# Editing a nanobody against an ASCH domain-containing protein

The target, an ASCH domain-containing protein: MKFTAMKILTLIIKQKWFDAILSGEKTVETREVRPTNTKYISYRDNNTGKVYKKDSDVPESAWDSEKGVDTVINHYDAIQFWVGYEKNRPGALVEVKGVELVDVCDEETKEPIVYEHNGNEYTMTEIDYHLGKVIEKMNC

The starting nanobody, numbered sequentially along its chain: QVQLVESGGGLVQPRGSLRLSCAASGFTVRKAVMSWYRQAPGKEREMVSTISSRNGGTNYSDSVKGRFTISRDNAKNTVYLHMNSLKPEDTAVYYCNAKSRRGNPWGQGTQVTVSS

Predicted structure:
């Protein structure tokens, strides 16, 4: 196990999508980005340079400032996929070649889908991980 | 009650730059989803760029990606569209739109003309 410099994201996935990743049929893994999930993005206070995992931890004065707060995509070199929670579950470590945030739009109107959380309006946003080679398989 | 006022449009040469401004009143841009749209003659209105409240979602249409930047100044309650490397195809009326808890207003638009 020599991944001491590697940043790894761990995700649970259903068997059919796992199989598609291993076959090369599925090359992009997509997850919804919500304010309550800290896996995918962080927040930089541009006044201090400090990075916070939760938007609620950022001082309101930073949000209100001219310099504001920027979103930072958390960096991962690879994704560790697991099929379920069983002790001897199938798994794979898969390279990440790229990442992007994508707004979800209504198919008919082409408008960004918008939702409210704790008094703030958000676009429905997904993160797309572009997958590379399968580095290692577990219990396959 | 809720209102958006665009400014900064004008005539510009190809490869030039403009900054559009969208000043909001009656609601707080920090808490809203703010967007820029454009409509060229004879074409459907299209989304240009969107900025989400806190999750930092900025998005750009493929036609402007890498050339335009949306930004927000919460202290001034204003959203900007920084337009670089302008092309004749960018000629349109540009509209600001908000999705907020107080309403979903549109601005009246500002004309951008890129001469050939």
């Amino acid at each position: 196990m020599k991944f001491t410099a590697m940043k790894i994201l761990t995700l649970i996935i259903k068997q059919k999508w796992f199989d598609a990743i291993l076959s090369g049929e599925k090359t992009v893994e997509t997850r919804e980005v919500r304010p309550t999930n800290t896996k995918y993005i962080s927040y930089r206070d541009n006044n201090t340079g400090k990075v916070y995992k939760k938007d609620s931890d950022v001082p309101e004065s930073a949000w209100d400032s001219e310099k504001g707060v920027d979103t930072v995509i958390n960096h991962y070199d690879a994704i560790q996929f697991w099929v379920g929670y069983e002790k001897n579950r199938p798994g794979a470590l898969v390279e990440v070649k790229g990442v992007e945030l994508v707004d979800v739009c209504d198919e008919e109107t082409k408008e960004p889908i918008v939702y409210e959380h704790n008094g703030n309006e958000y676009t429905m946003t997904e993160i797309d991980y572009h997958l590379g080679k399968v580095i290692e398989k577990m219990n396959c | 009650q809720v209102q958006l006022v665009e400014s900064g449009g004008g005539l510009v040469q190809p490869r030039g730059s403009l900054r559009l401004s969208c000043a909001a009143s009656g609601f707080t841009v920090r808490k809203a989803v703010m967007s820029w749209y454009r409509q060229a003659p004879g074409k459907e209105r299209e989304m240009v760029s969107t900025i989400s409240s806190r999750n930092g979602g900025t998005n750009y249409s493929d036609s402007v990606k890498g050339r335009f930047t949306i930004s927000r100044d919460n202290a001034k309650n204003t959203v900007y569209l920084h337009m670089n490397s302008l092309k004749p195809e960018d000629t349109a009326v540009y509209y600001c739109n908000a999705k907020s808890r107080r309403g979903n207003p549109w601005g009246q638009g500002t004309q951008v003309t890129v001469s050939s």

All structures here were computed, and every binding outcome is a prediction from those models rather than a measurement.

## Step 1: CDR2

The Ser52Tyr and Arg54Trp edits were predicted to hurt binding severely. Binder Ser52 had hydrogen-bonded to the backbone of target Thr123, while binder Arg54 had formed a salt bridge with target Glu60 and lain against Trp63 and Tyr122. The variant could not be placed reliably, so crowding by the new rings was only a possible explanation. The starting design remained the baseline.

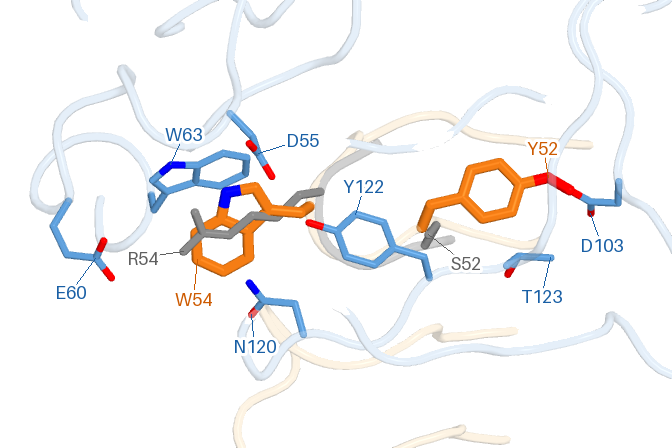
Ser52Tyr and Arg54Trp near target Glu60, Trp63 and Thr123, with old side chains gray, new ones orange and target residues blue. Throughout, dashed lines are the polar contacts of just the one model drawn; the discussion ignores those that don't recur across predictions.

## Step 2: CDR2 and CDR3

In the Ser53Gly, Ser100Asn and Arg101Gln variant, the binder's predicted hold was essentially unchanged. Binder Gly53 lost a hydrogen bond to target Asn120 but kept the backbone bond to Glu121. Binder position 100 stayed peripheral, and Gln101 gave up the salt bridge to target Glu116. The lost contacts seemed dispensable, and the baseline stood.

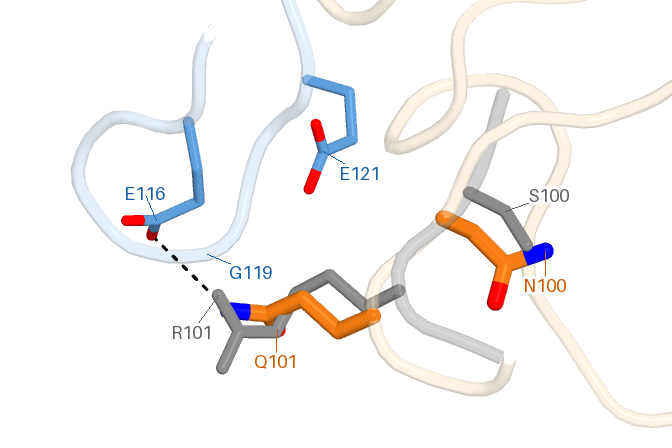
Arg101Gln and Ser100Asn beside target Glu116, Gly119 and Glu121.

## Step 3: CDR1 and CDR2

With Lys31Arg, Asn55Leu and Thr58Lys, the variant was predicted to outperform the baseline. Binder Leu55 traded a hydrogen bond to target Thr125 for contact with target Val33, Arg34, Pro35 and Ile41, while still touching Tyr122. Binder Arg31 kept the backbone bond to target Glu121, and Lys58 only grazed the target. Covering a largely hydrophobic patch with leucine was the likeliest benefit. All three edits were carried forward.

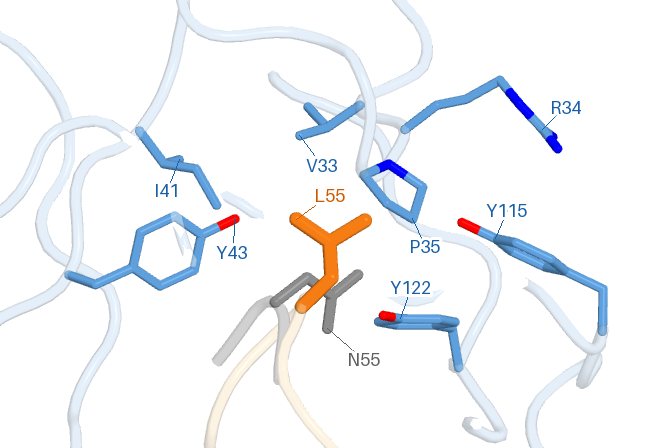
Asn55Leu among target Val33, Arg34, Pro35, Ile41 and Tyr122.

## Step 4: CDR1 and CDR2

Binding was modelled for Arg31Lys, Ser53Gly and Leu55Asn, which together weakened it. Binder Asn55 retained only target Tyr122 from the patch, and binder Ser52 lost its bond to target Thr123. Since Ser53Gly had been tolerated in step 2, the result supported a role for leucine without isolating it. The baseline stayed.

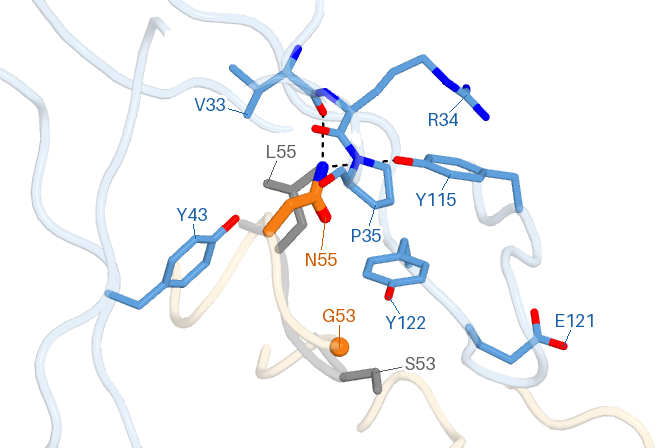
Leu55Asn and Ser53Gly near target Val33, Pro35, Glu121 and Tyr122.

## Step 5: CDR1 and CDR2

For Ala32Glu with Asn59Ala, predicted binding moved downward. Binder Glu32 brought a negative charge close to target Glu121, and binder Ala59 could not hydrogen-bond to target Asp103 as asparagine had. Repulsion, the missing bond or both could have been responsible, and neither edit was kept.

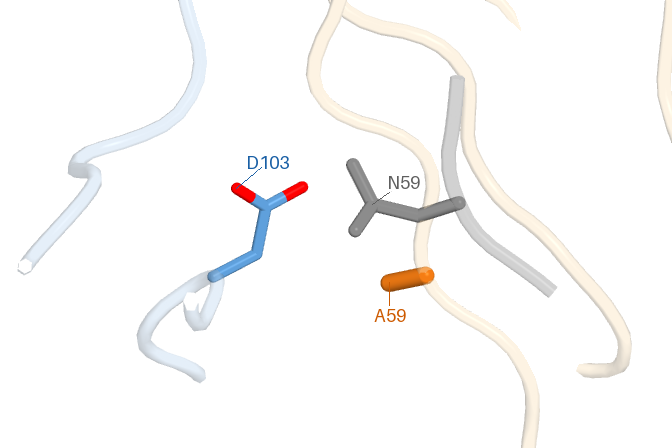
Asn59Ala beside target Asp103.

## Step 6: CDR2

The Arg54Tyr, Gly56Ser and Asn59Tyr edits hurt predicted binding. Binder Tyr54 still touched target Tyr122 but lost Asp55, Trp63 and the Glu60 salt bridge, suggesting that a neutral ring suited this acidic helix poorly. Binder Tyr59 left target Asp103 for Pro112, and Ser56 made little contact. Binder Ser53 also lost its backbone bond to target Glu121. The baseline held.

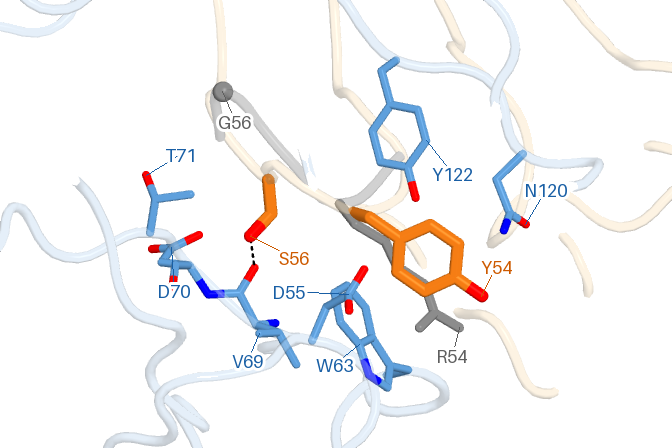
Arg54Tyr and Gly56Ser near target Asp55, Trp63, Thr71 and Tyr122.

## Step 7: CDR2 and CDR3

In the Gly57Val and Arg101Leu variant, the modelled hold on the target was about the same. Binder Val57 reached target Leu101 and Thr125, while binder Leu101 lay against target Glu116 without arginine's salt bridge. Binder Leu55 slipped off part of its patch. Gains and losses may have cancelled, and the edits were not adopted.

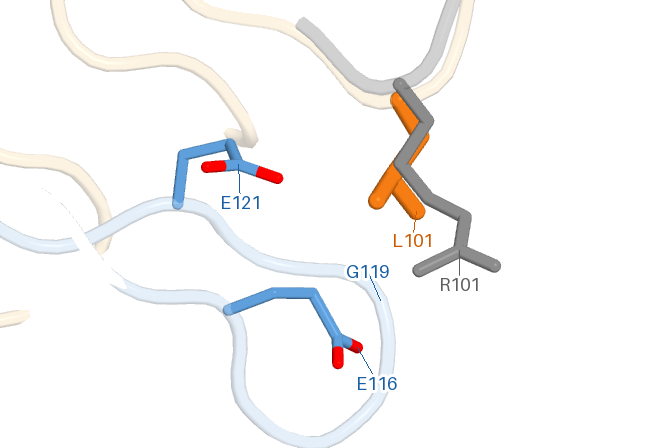
Arg101Leu beside target Glu116, Gly119 and Glu121.

## Step 8: CDR1

With Arg31Gly and Ala32Ser, the baseline was predicted to be outperformed. Binder Gly31 preserved the backbone bond to target Glu121, which needs no side chain, and Ser32 hardly met the target, so local contacts did not explain the gain. Elsewhere, binder Arg19 gained a salt bridge to target Glu66 and binder Asp73 no longer sat near that like charge, although binder Arg30 lost its bridge to target Asp64. This variant became the baseline.

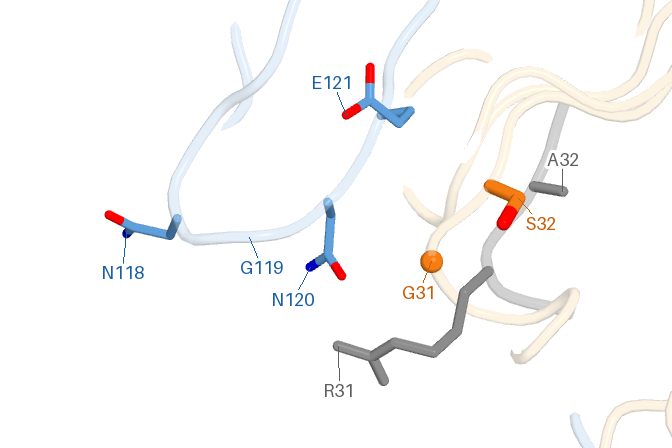
Arg31Gly and Ala32Ser beside target Asn120 and Glu121.

## Step 9: CDR1 and CDR2

Binding was computed for Gly31Arg, Gly56Pro and Gly57Val, which together helped it. Where glycine had made little contact, binder Pro56 nestled against target Tyr43, Trp63, Val69, Asp70 and Thr71. Binder Val57 met target Thr125, and the restored Arg31 touched target Asn120. Proline's ring plausibly filled a partly aromatic hollow, and replacing both glycines may have stiffened the loop. All three edits entered the baseline.

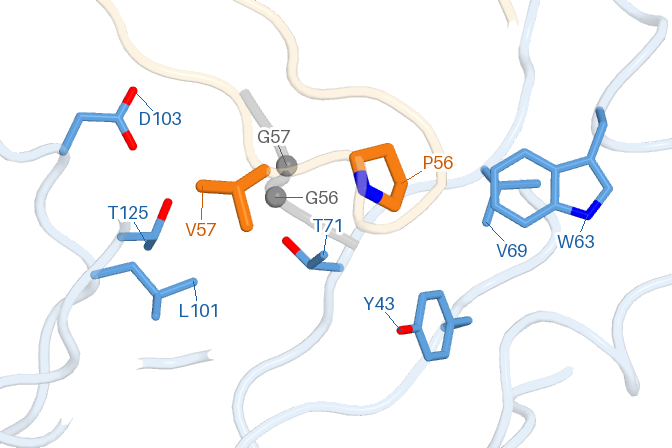
Gly56Pro and Gly57Val near target Tyr43, Trp63, Val69 and Thr125, with the old binder laid onto the new pose.

## Step 10: CDR1 and CDR2

For Arg30Gly, Ser52Thr and Ser53Ala, predicted binding fell steeply. Binder Gly30 could not make arginine's salt bridge to target Asp64. Binder Thr52 lost the hydrogen bond to the backbone of target Thr123, and Ala53 kept only its main-chain bond to target Glu121. New nonpolar contacts apparently did not make up for these combined losses. The baseline was retained.

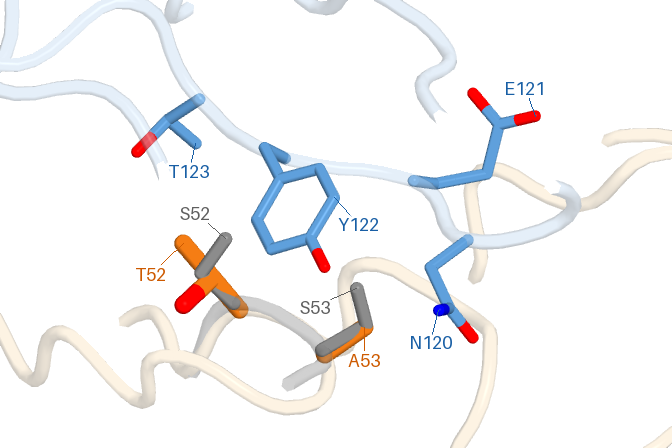
Ser52Thr and Ser53Ala along target Asn120, Glu121, Tyr122 and Thr123.

## Step 11: CDR1 and CDR2

The Arg31Lys, Val33Ser and Leu55Ile edits badly hurt predicted binding. Binder Val33 had rested on target Val114 and the Glu121 to Thr123 strand, whereas serine offered only a hydrogen bond to Thr123. Binder Ile55 lost target Val33 and Tyr43, and Lys31 lost the backbone bond to target Glu121. Thinner hydrophobic packing probably contributed, and the edits were dropped.

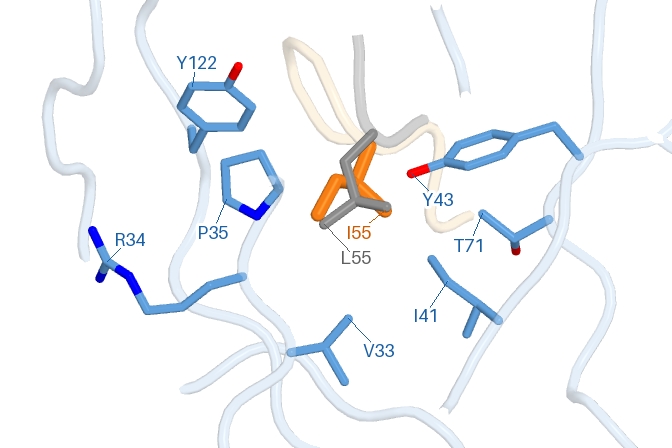
Leu55Ile among target Val33, Ile41, Tyr43 and Tyr122.

## Step 12: CDR1 and CDR3

In the Val33Leu and Ser100Gly variant, the predicted hold was much weaker. Binder Leu33 kept most of valine's partners but lost target Tyr122, and the bonds made by binder Ser52 and Ser53 rearranged. Binder position 100 remained marginal. Leucine may have been too long, or glycine may have loosened CDR3, but the contacts did not explain so large a drop. The baseline stayed.

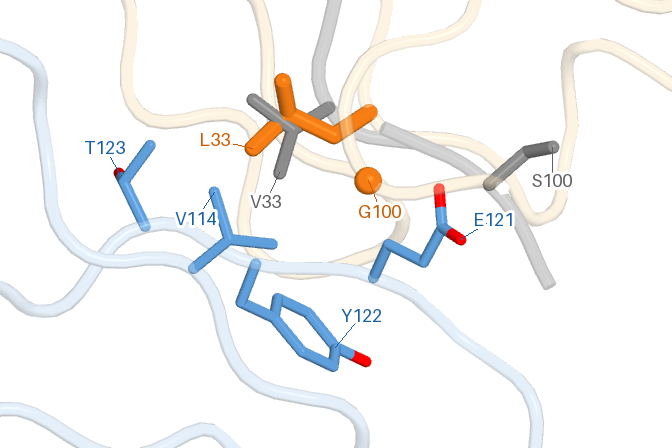
Val33Leu and Ser100Gly near target Val114, Glu121, Tyr122 and Thr123.

## Step 13: CDR2

Against Arg54Lys with Asn59Ile, the baseline was predicted to remain the better binder. Binder Arg54 had bridged to target Asp55 and Glu60 and touched Trp63 and Tyr122, but lysine kept only Trp63. Binder Ile59 added contact with target Pro112 and Thr123 while placing a nonpolar group against Asp103. Arginine's broad, flat tip seemed to offer more than charge alone, though the edits were not separated.

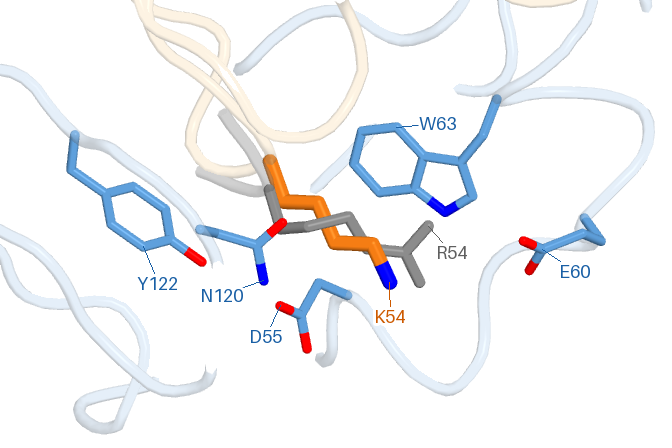
Arg54Lys near target Asp55, Glu60, Trp63 and Tyr122.

## Step 14: CDR1 and CDR2

Binding was modelled for Val33Thr, Leu55Phe and Val57Ala, which weakened it greatly. The original binder residues had supplied nonpolar contacts with target Val114, Ile41 and Thr125, respectively, among others. The replacements were, in turn, more polar, bulkier and smaller, but no trustworthy complex emerged to show which mattered. None was kept.

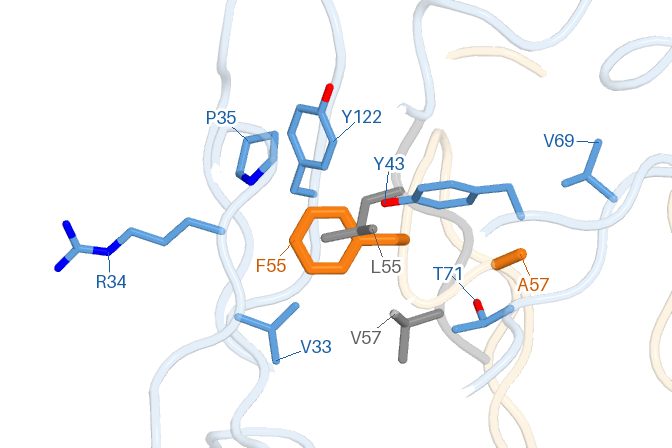
Leu55Phe and Val57Ala near target Val33, Tyr43, Thr71 and Tyr122.

## Step 15: CDR1 and CDR2

For Arg30Gln with Thr50Ser, predicted binding moved upward, and the pose shifted. Binder Gln30 exchanged the salt bridge to target Asp64 for contact with Trp63 and a hydrogen bond to the Val69 backbone. Binder Ser50 still touched target Pro112. Binder Thr28 took up target Asp64, and binder Arg31 left target Glu121 for a salt bridge with Glu60. The gain may have come from this wider rearrangement, and both edits were kept.

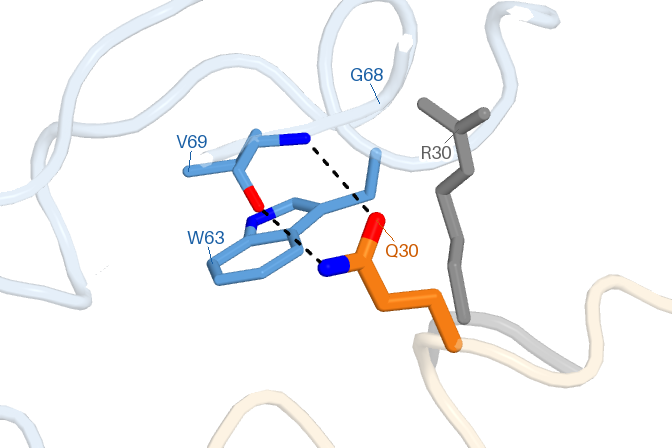
Arg30Gln near target Trp63, Gly68 and Val69, with the old binder laid onto the new pose.

## What the target wants

The step 15 design was the best overall, with a confidently modelled interface and far better predicted binding than the start.

Its sequence: QVQLVESGGGLVQPRGSLRLSCAASGFTVQRSVMSWYRQAPGKEREMVSSISSRLPVKNYSDSVKGRFTISRDNAKNTVYLHMNSLKPEDTAVYYCNAKSRRGNPWGQGTQVTVSS

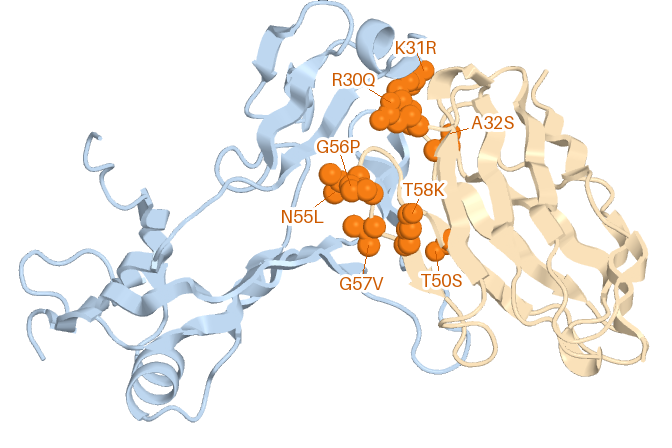
The final complex, with the target pale blue, the binder pale orange and side chains that differ from the start as orange spheres.

The predictions favored closely fitting nonpolar side chains: binder Val33 against target Val114 and Thr123, Leu55 by target Ile41, and Val57 along target Leu101 to Asp103. Binder Pro56 arrived with an improvement but was not among the final contacts.

Around the target's acidic helix, they favored binder Arg31 for Glu60 and Asp64, Arg54 for Trp63 and nearby Tyr122, and neutral, polar Thr28 and Gln30 for hydrogen bonds. They also favored small binder serines at 52 and 53 along the target's Glu121 to Thr123 strand, and Asn59 bonding to target Asp103. Binder Arg101 ended up bridging to target Glu60, though it had seemed replaceable earlier.

The predictions argued against aromatic rings at binder positions 52, 54 and 55, an acid at 32, and even conservative swaps of Val33, Arg54 or Leu55. Because every step combined edits, these preferences remain inferences about individual positions.